The target was an ABM domain-containing protein from Roseobacteraceae.

Target sequence: MKDIVAKTEPITIVVQFQTKPGQQDHAKEVVNRILRDVLAEEGNVNVQMFQDPDDPTKFLFIETFVSKAAETAHTQTPHMQRFYQEIAEPLDGESTLAYWRPYGLFEGAGARTVDFDLPN

Starting nanobody (VHH) sequence: QVQLAESGGGLVQPGGSLRLSCSASGGIDIFLYVGWYRQAPGKQRELVASITNSDPPKTNYADSVKGRFTISRDNVEKRVYLEMNNLKPEDTAVYYCNAGILHAEYWGQGTQVTVSS

Computed backbone of the complex, before any changes:
Amino acid sequence: MKDIVAKTEPITIVVQFQTKPGQQDHAKEVVNRILRDVLAEEGNVNVQMFQDPDDPTKFLFIETFVSKAAETAHTQTPHMQRFYQEIAEPLDGESTLAYWRPYGLFEGAGARTVDFDLPN
Amino acid sequence: QVQLAESGGGLVQPGGSLRLSCSASGGIDIFLYVGWYRQAPGKQRELVASITNSDPPKTNYADSVKGRFTISRDNVEKRVYLEMNNLKPEDTAVYYCNAGILHAEYWGQGTQVTVSS
């Protein structure tokens, strides 16, 4: 039996956004409320979250999904719909979105020495 | 489910004016950007105008509509408008509202604008 090449190629999105001045902790709280549900999505491969070291209002999220369809489904989940409603207040109107093809995703030896706790 | 709704389309003579309006279930004001696109028969959909939800808002216009069209946001009515003045036959198209926040993007069903003498 020959497999037809699936249209389920993994995809990575790179999202940059900025909060209103003084709203960065509010934005983090909004993100924290949905992070466990996002990681539990069947189509989620990886989430990486970054904050600019010189401007605390600037954020970069890198998210990898098993397919473009999985990324679309993610935006339609109930937890993401709540997130879009809640995050609008702390956000400034600037953001960018780019799509990348993941070429590799690996952890190095030092990963065992860095701990990022999931919020309760 | 977020739904965008356009209104204000219609038939108008050349040189006339129309105002398109876009609203969203849950409020258009949550989106980081709102744009108007248009598609004429047999042509690709093109950006007409866009506006961000920043302060001050940033606007962008296609060269073909600069000086004639104005995009604006009304925070009280929670609507985004496209004021179209000095309309020409080449402005005839279906006009679509597009809105997004981060990686989420939504489209309306479209409203027909016909400019005909």

Every structure and outcome here reflects how a prediction model saw the interface, and none was measured in a lab.

## Trial 1: Positions 54 and 104

Ser54→Leu/Ala104→Pro, in the binder's CDR2 and CDR3 loops, reduced predicted binding. Leucine added a greasy side chain and proline restricted the backbone, but neither the starting design nor the variant could be placed reliably on the target, so contacts could not explain the result. The starting design remained the parent sequence, the one on which further swaps were made.

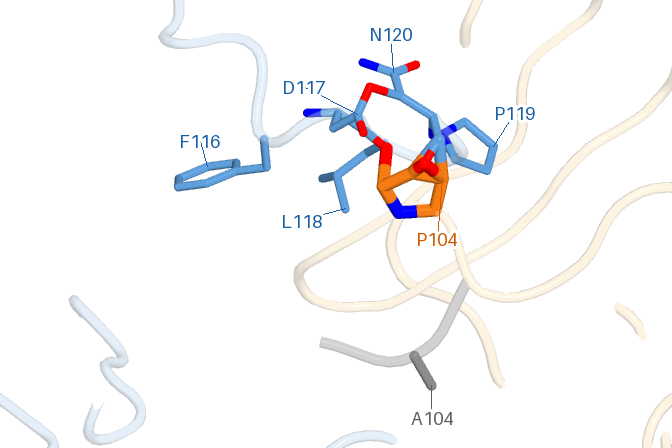
Ala104→Pro near target residues Phe116 to Asn120, with the old binder laid onto the new pose, the old side chain in gray, the new one in orange and target residues in blue. Here and below, any dashes link polar atoms that lie close in one sampled model; the text goes by what most predictions agree on, which may be fewer bonds.

## Trial 2: Positions 103 and 104

The CDR3 pair His103→Thr/Ala104→Val underperformed the parent sequence in silico. Both new side chains branch close to the backbone, which can limit a loop's shapes. The binder's position stayed too uncertain to tell whether that mattered.

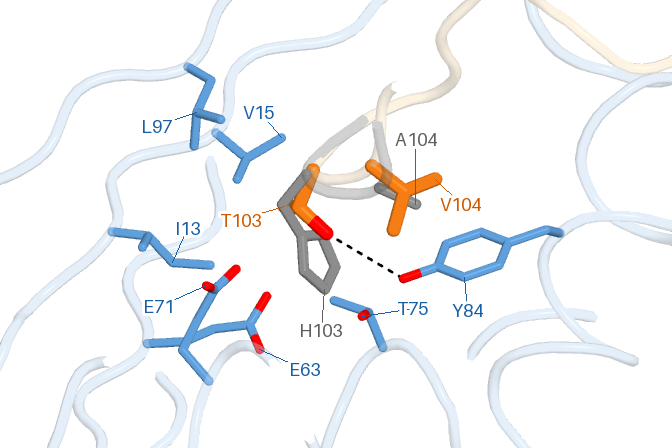
His103→Thr/Ala104→Val among target residues including Ile13, Glu63, Thr75 and Tyr84.

## Trial 3: Positions 52 and 103

Thr52→Glu/His103→Leu was predicted to destabilize the complex. The swaps put a negative charge in CDR2 and a hydrophobic side chain in CDR3. With no dependable interface before or after, neither could be singled out as the cause.

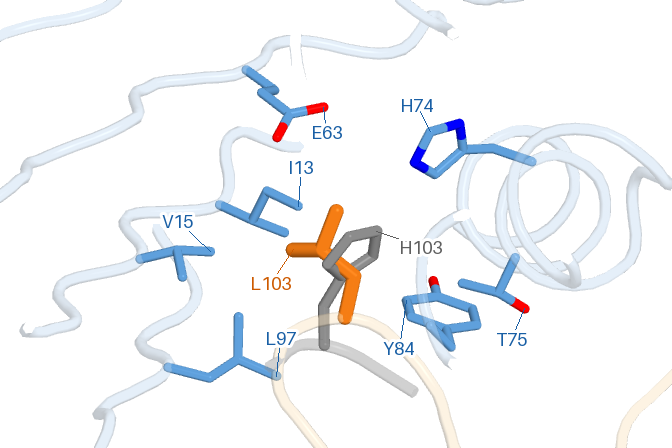
His103→Leu with nearby target residues, including Ile13, Val15, His74 and Tyr84.

## Trial 4: Positions 101 and 102

With Ile101→Thr/Leu102→Phe, predicted binding fell. One CDR3 residue became smaller and more polar while its neighbor gained an aromatic ring. No convincing docking arrangement emerged, and the parent sequence kept both aliphatic residues.

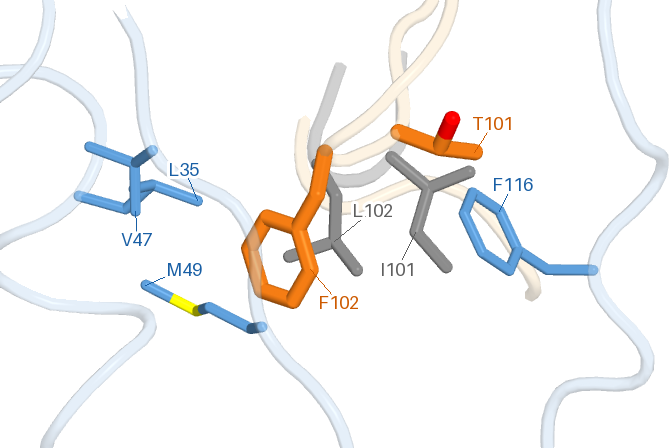
Ile101→Thr/Leu102→Phe near target Leu35, Val47, Met49 and Phe116, with the old binder laid onto the new pose.

## Trial 5: Positions 26 and 54

Gly26→Arg/Ser54→Ile underperformed in silico. A flexible CDR1 glycine gave way to a long, positively charged residue, and a small polar CDR2 residue became hydrophobic. There were no trustworthy contacts from which to draw a reason.

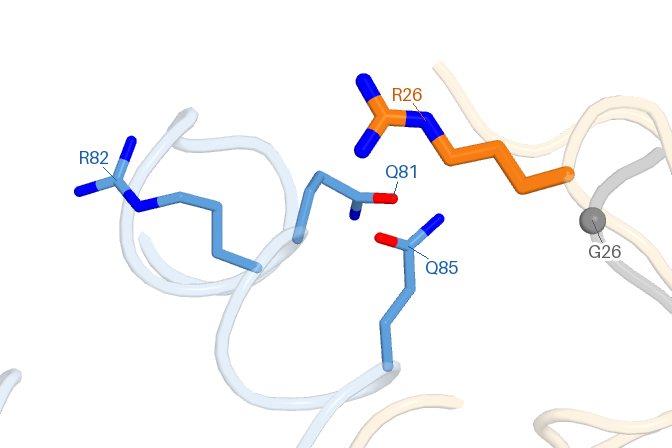
Gly26→Arg beside target Gln81, Arg82 and Gln85.

## Trial 6: Positions 103 and 106

Predicted binding was reduced by His103→Phe/Tyr106→Asn. In CDR3, a polar ring became a nonpolar one and a large aromatic residue became a small amide. Where the binder sat remained unresolved, leaving the loss unexplained.

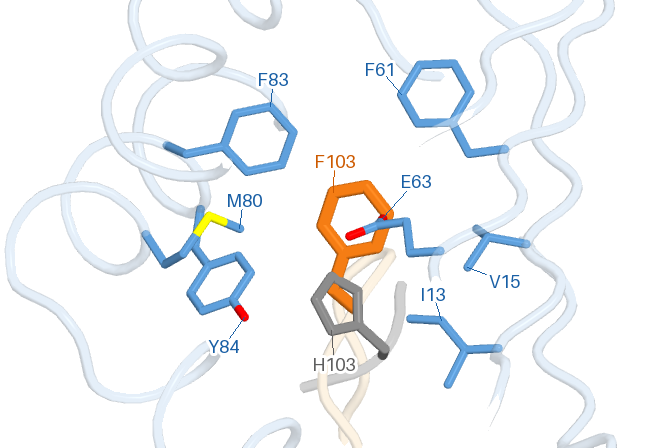
His103→Phe among target residues including Phe61, Met80, Phe83 and Tyr84.

## Trial 7: Position 55

On its own, Asp55→Asn was predicted to destabilize the complex. This CDR2 swap removed a negative charge while keeping nearly the same shape, but no target partner for either residue could be identified with confidence. The starting design was still the parent sequence.

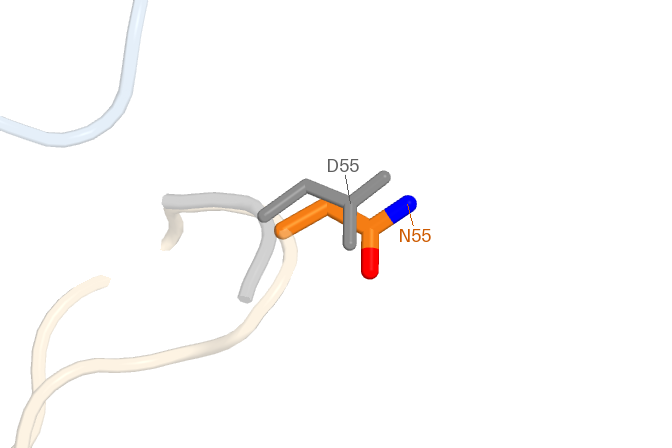
Asp55→Asn, with no target residue close enough to be drawn.

## Trial 8: Positions 32 and 103

Leu32→Tyr/His103→Asp improved predicted binding and became the parent sequence. The binder now had a well-defined place on the target. In CDR1, Tyr32 lay against target Gly93 and Glu94. In CDR3, Asp103 touched target Ile13 and formed hydrogen bonds with His74 and Tyr84.

A flat ring suits the exposed backbone around a glycine, and a carboxylate can accept hydrogen bonds from both histidine and tyrosine. These contacts may have outweighed the cost of placing Asp103 near the target's negatively charged Glu63. Because the swaps arrived together, this trial could not divide the credit.

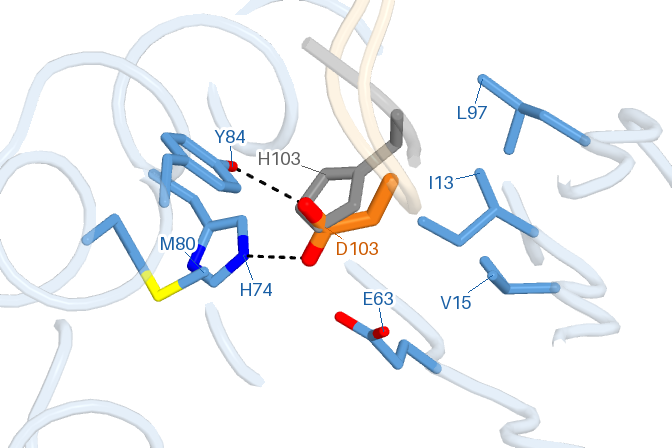
His103→Asp with target residues including Ile13, Glu63, His74 and Tyr84.

## Trial 9: Positions 102 and 106

Leu102→Arg/Tyr106→Leu sharply reduced predicted binding. In the parent sequence, Leu102 nestled among target Val15, Phe17, Phe83, Ile87 and Leu91, with a backbone hydrogen bond to Ser95. Farther along CDR3, Tyr106 hydrogen-bonded to the backbone of target Thr75.

The variant no longer docked reliably. Arginine's charge is a poor match for a hydrophobic pocket, and leucine lacks tyrosine's hydroxyl, so either swap could have contributed.

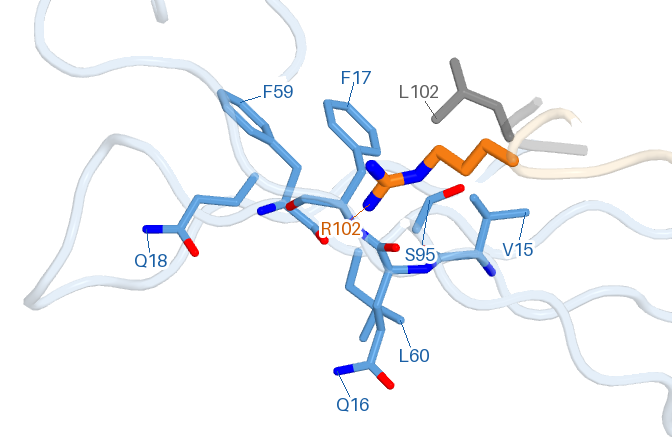
Leu102→Arg laid onto the earlier design's pose, near target residues including Val15, Phe17 and Ser95.

## Trial 10: Position 104

The single swap Ala104→Leu was predicted to destabilize the complex severely. This CDR3 alanine had rested against target Thr75 and Tyr84, and with leucine the interface became uncertain. A space that suited a methyl group probably had too little room for a larger, branched side chain.

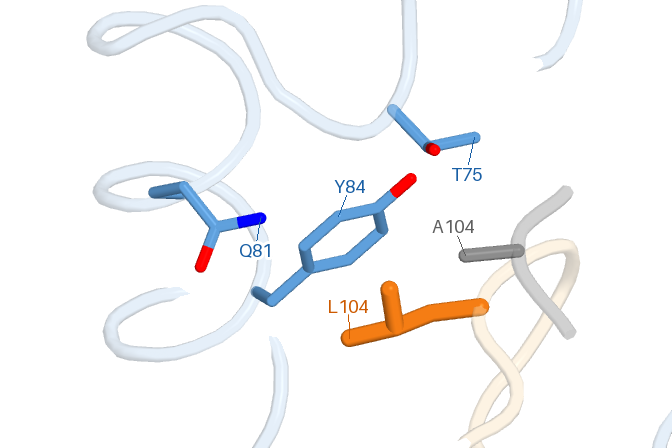
Ala104→Leu beside target Thr75, Gln81 and Tyr84.

## Trial 11: Positions 101 and 103

Ile101→Thr/Asp103→Met underperformed by a wide margin in silico, and the binder lost its clear placement. Its Ile101 had contacted target Tyr84 and Leu91, a surface less suited to polar threonine. Methionine, meanwhile, could not be expected to reproduce aspartate's hydrogen bonds to target His74 and Tyr84. Both swaps may have hurt.

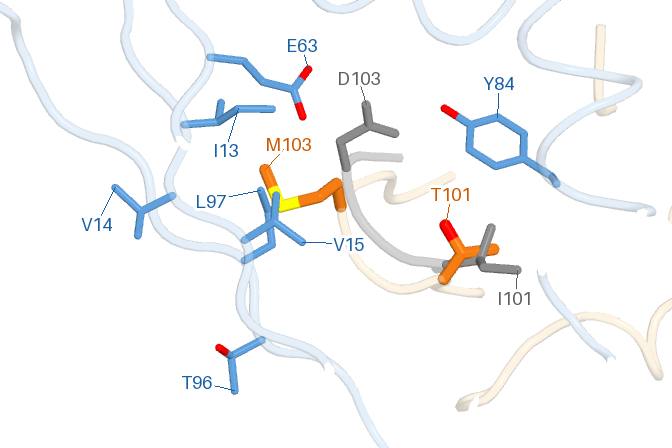
Ile101→Thr/Asp103→Met laid onto the earlier design's pose, with target residues including Ile13, Glu63, Tyr84 and Leu97.

## Trial 12: Positions 30 and 103

Predicted binding dropped steeply with Ile30→Phe/Asp103→Trp. In CDR1, Ile30 had leaned on a target helix at Tyr84, Gln85 and Ala88, while Asp103 made its hydrogen bonds from CDR3. The variant had no dependable interface. Crowding by the larger rings and loss of the carboxylate were both plausible causes.

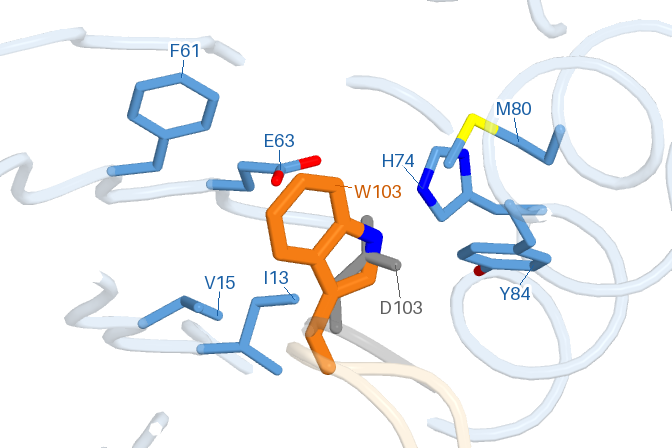
Asp103→Trp among target residues including Phe61, Glu63, His74 and Tyr84.

## Trial 13: Position 101

Ile101→Met reduced predicted binding. Isoleucine's contacts with target Tyr84 and Leu91 gave way to an uncertain arrangement. Since methionine is also nonpolar, the result suggested that this site depended on shape as well as greasiness, perhaps favoring the stiffer, branched side chain.

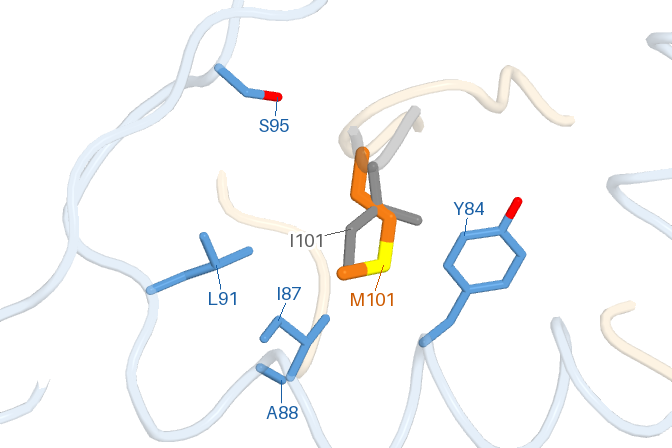
Ile101→Met near target Tyr84, Ile87, Ala88, Leu91 and Ser95.

## Trial 14: Positions 101 and 106

The parent sequence outperformed Ile101→Val/Tyr106→Ile in silico. Valine kept the branching but offered one carbon fewer to target Tyr84 and Leu91, and isoleucine at 106 had no hydroxyl for the backbone of target Thr75. Either loss might have mattered, though the variant could not be positioned well enough to tell.

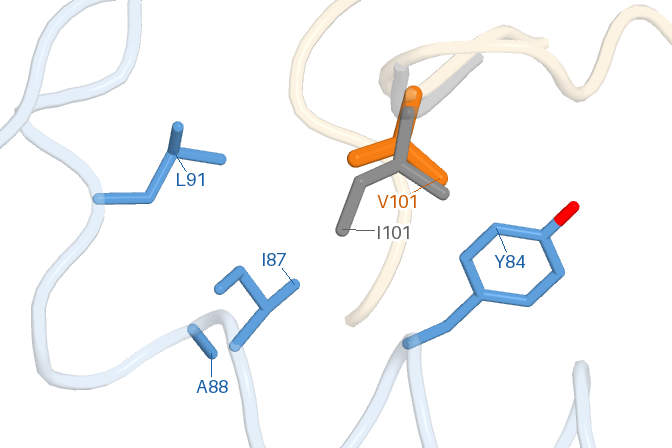
Ile101→Val beside target Tyr84, Ile87, Ala88 and Leu91.

## Trial 15: Position 103

Asp103→Ser was predicted to destabilize the complex, and it left the binding geometry in doubt. This swap isolated position 103, showing that aspartate mattered even with Tyr32 in place. Serine can form hydrogen bonds, but its shorter side chain may have been unable to reach both His74 and Tyr84 on the target. Any relief of repulsion from target Glu63 did not make up the difference.

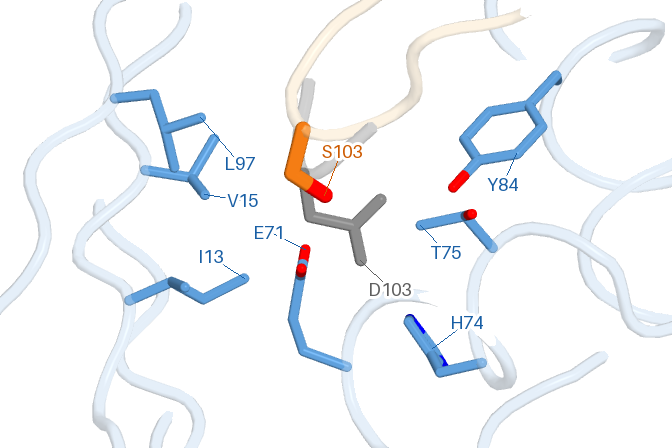
Asp103→Ser with target residues including Ile13, Glu71, His74 and Tyr84.

## Trial 16: Positions 32 and 106

Tyr32→Trp/Tyr106→Phe left predicted binding essentially unchanged, and the parent sequence was retained. Trp32 covered target Gly93 and Glu94, as tyrosine had. Phe106 gave up the hydrogen bond to the backbone of target Thr75 and settled against Tyr84 instead. Both positions appeared to tolerate another aromatic ring, with new packing possibly offsetting the lost bond.

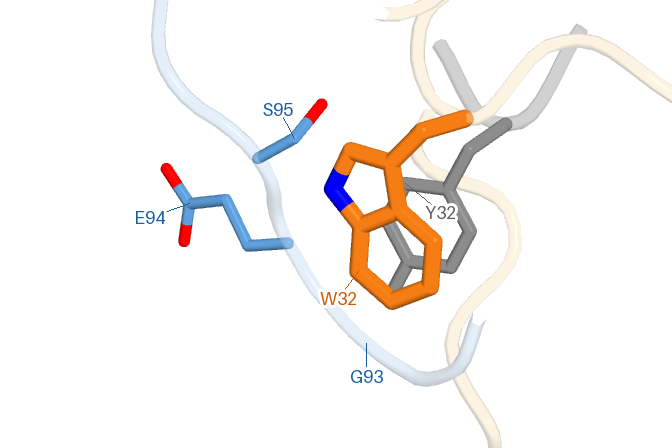
Tyr32→Trp next to target Gly93, Glu94 and Ser95.

## Trial 17: Positions 32 and 102

Tyr32→Arg/Leu102→Ile performed about as well as the parent sequence in silico and was not carried forward. Arg32 stretched along target Leu91, Glu94 and Ser95 and hydrogen-bonded to the backbone of Gly93. Ile102 kept the contacts with target Phe17, Phe83 and Leu91 and the backbone bond to Ser95, but lost Val15 and Ile87.

Elsewhere, binder Asp103 came into contact with target Glu63, and binder Tyr106 gained a hydrogen bond to target Gln81. The extra hydrogen bonds may have balanced a less completely filled pocket.

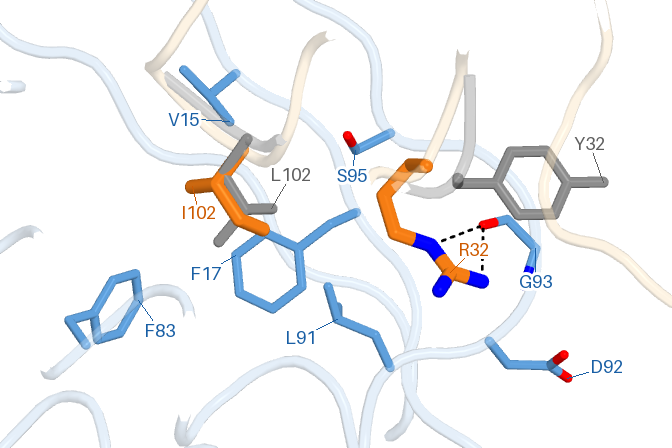
Tyr32→Arg/Leu102→Ile with target residues including Phe17, Phe83, Leu91 and Gly93.

## Trial 18: Position 30

Ile30→Met was predicted to stabilize the complex and joined the parent sequence. Methionine stayed against target Tyr84 and Gln85 but lost isoleucine's contact with Ala88.

Other contacts shifted too. Binder Gln1 moved from target Gln76 to Gln81, binder Val2 left that same Gln81, and binder Gly26 lost its backbone hydrogen bond to target Gln85. Binder Asp103 picked up target Leu97 and approached another negative charge, Glu71. Flexible methionine may have let the binder settle more comfortably, but these mixed changes did not clearly explain the gain.

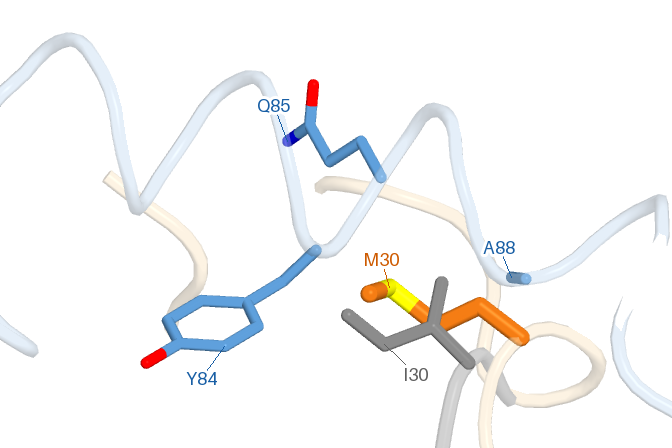
Ile30→Met beside target Tyr84, Gln85 and Ala88.

## Trial 19: Positions 26 and 33

Predicted binding improved with Gly26→Ala/Tyr33→Arg, and both CDR1 swaps were kept. Gly26 had only grazed target Gln85, whereas alanine, with its added methyl group, rested against it. Tyr33 had lacked a consistent target partner, while Arg33 formed a salt bridge with target Glu94. Both new contacts made chemical sense, but neither swap was tested alone.

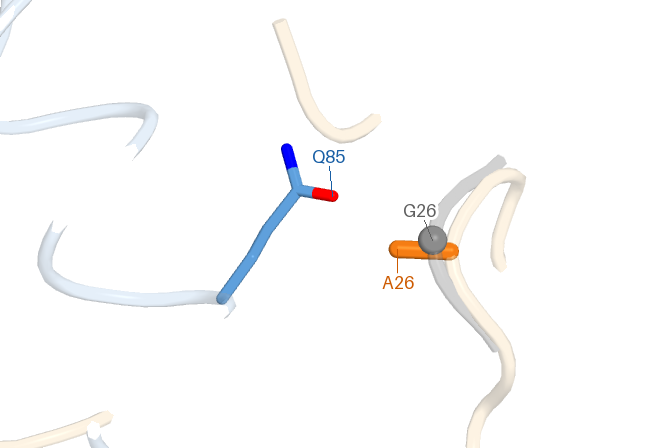
Gly26→Ala next to target Gln85.

## What the predictions favor

The best design came from trial 19 and carried Gly26→Ala/Ile30→Met/Leu32→Tyr/Tyr33→Arg/His103→Asp. It far outperformed the starting nanobody in silico, with a confidently predicted interface.

Final sequence: QVQLAESGGGLVQPGGSLRLSCSASAGIDMFYRVGWYRQAPGKQRELVASITNSDPPKTNYADSVKGRFTISRDNVEKRVYLEMNNLKPEDTAVYYCNAGILDAEYWGQGTQVTVSS

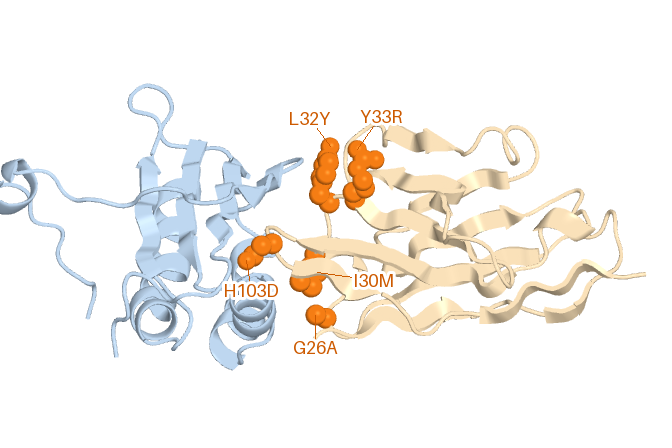
The whole final complex, with the target in pale blue, the binder in pale orange and side chains that differ from the start as orange spheres.

In CDR3, the predictions favored a closely fitted run of residues from 101 to 104. Branched, hydrophobic Ile101 lay against target Tyr84, Ala88 and Leu91, and Leu102 occupied the pocket lined by target Val15, Phe17, Phe83 and Leu91. Asp103 hydrogen-bonded to target Tyr84 and touched Ile13 and Leu97, despite the nearby Glu71. Position 104 favored a small alanine against target Tyr84.

In CDR1, the preferred binder had methionine at 30 against target Tyr84 and Gln85, and a large side chain at 32 along target Gly93 and Glu94. Tyrosine served there, and tryptophan and arginine were tolerated within paired swaps. Alanine at 26 and arginine at 33 were favored as a pair, facing target Gln85 and Glu94 respectively. Binder Gln1, Val2 and Tyr106 completed the interface at target Gln81 and Gln85, with an aromatic ring at 106 in every design that docked convincingly.

The clearest things to avoid, each tested alone, were leucine's bulk at 104, methionine at 101, serine at 103 and, in the starting design, asparagine at 55. Paired swaps also cautioned, less directly, against a charge at 102, a smaller or polar residue at 101, a large hydrophobic residue at 103 and loss of the ring at 106.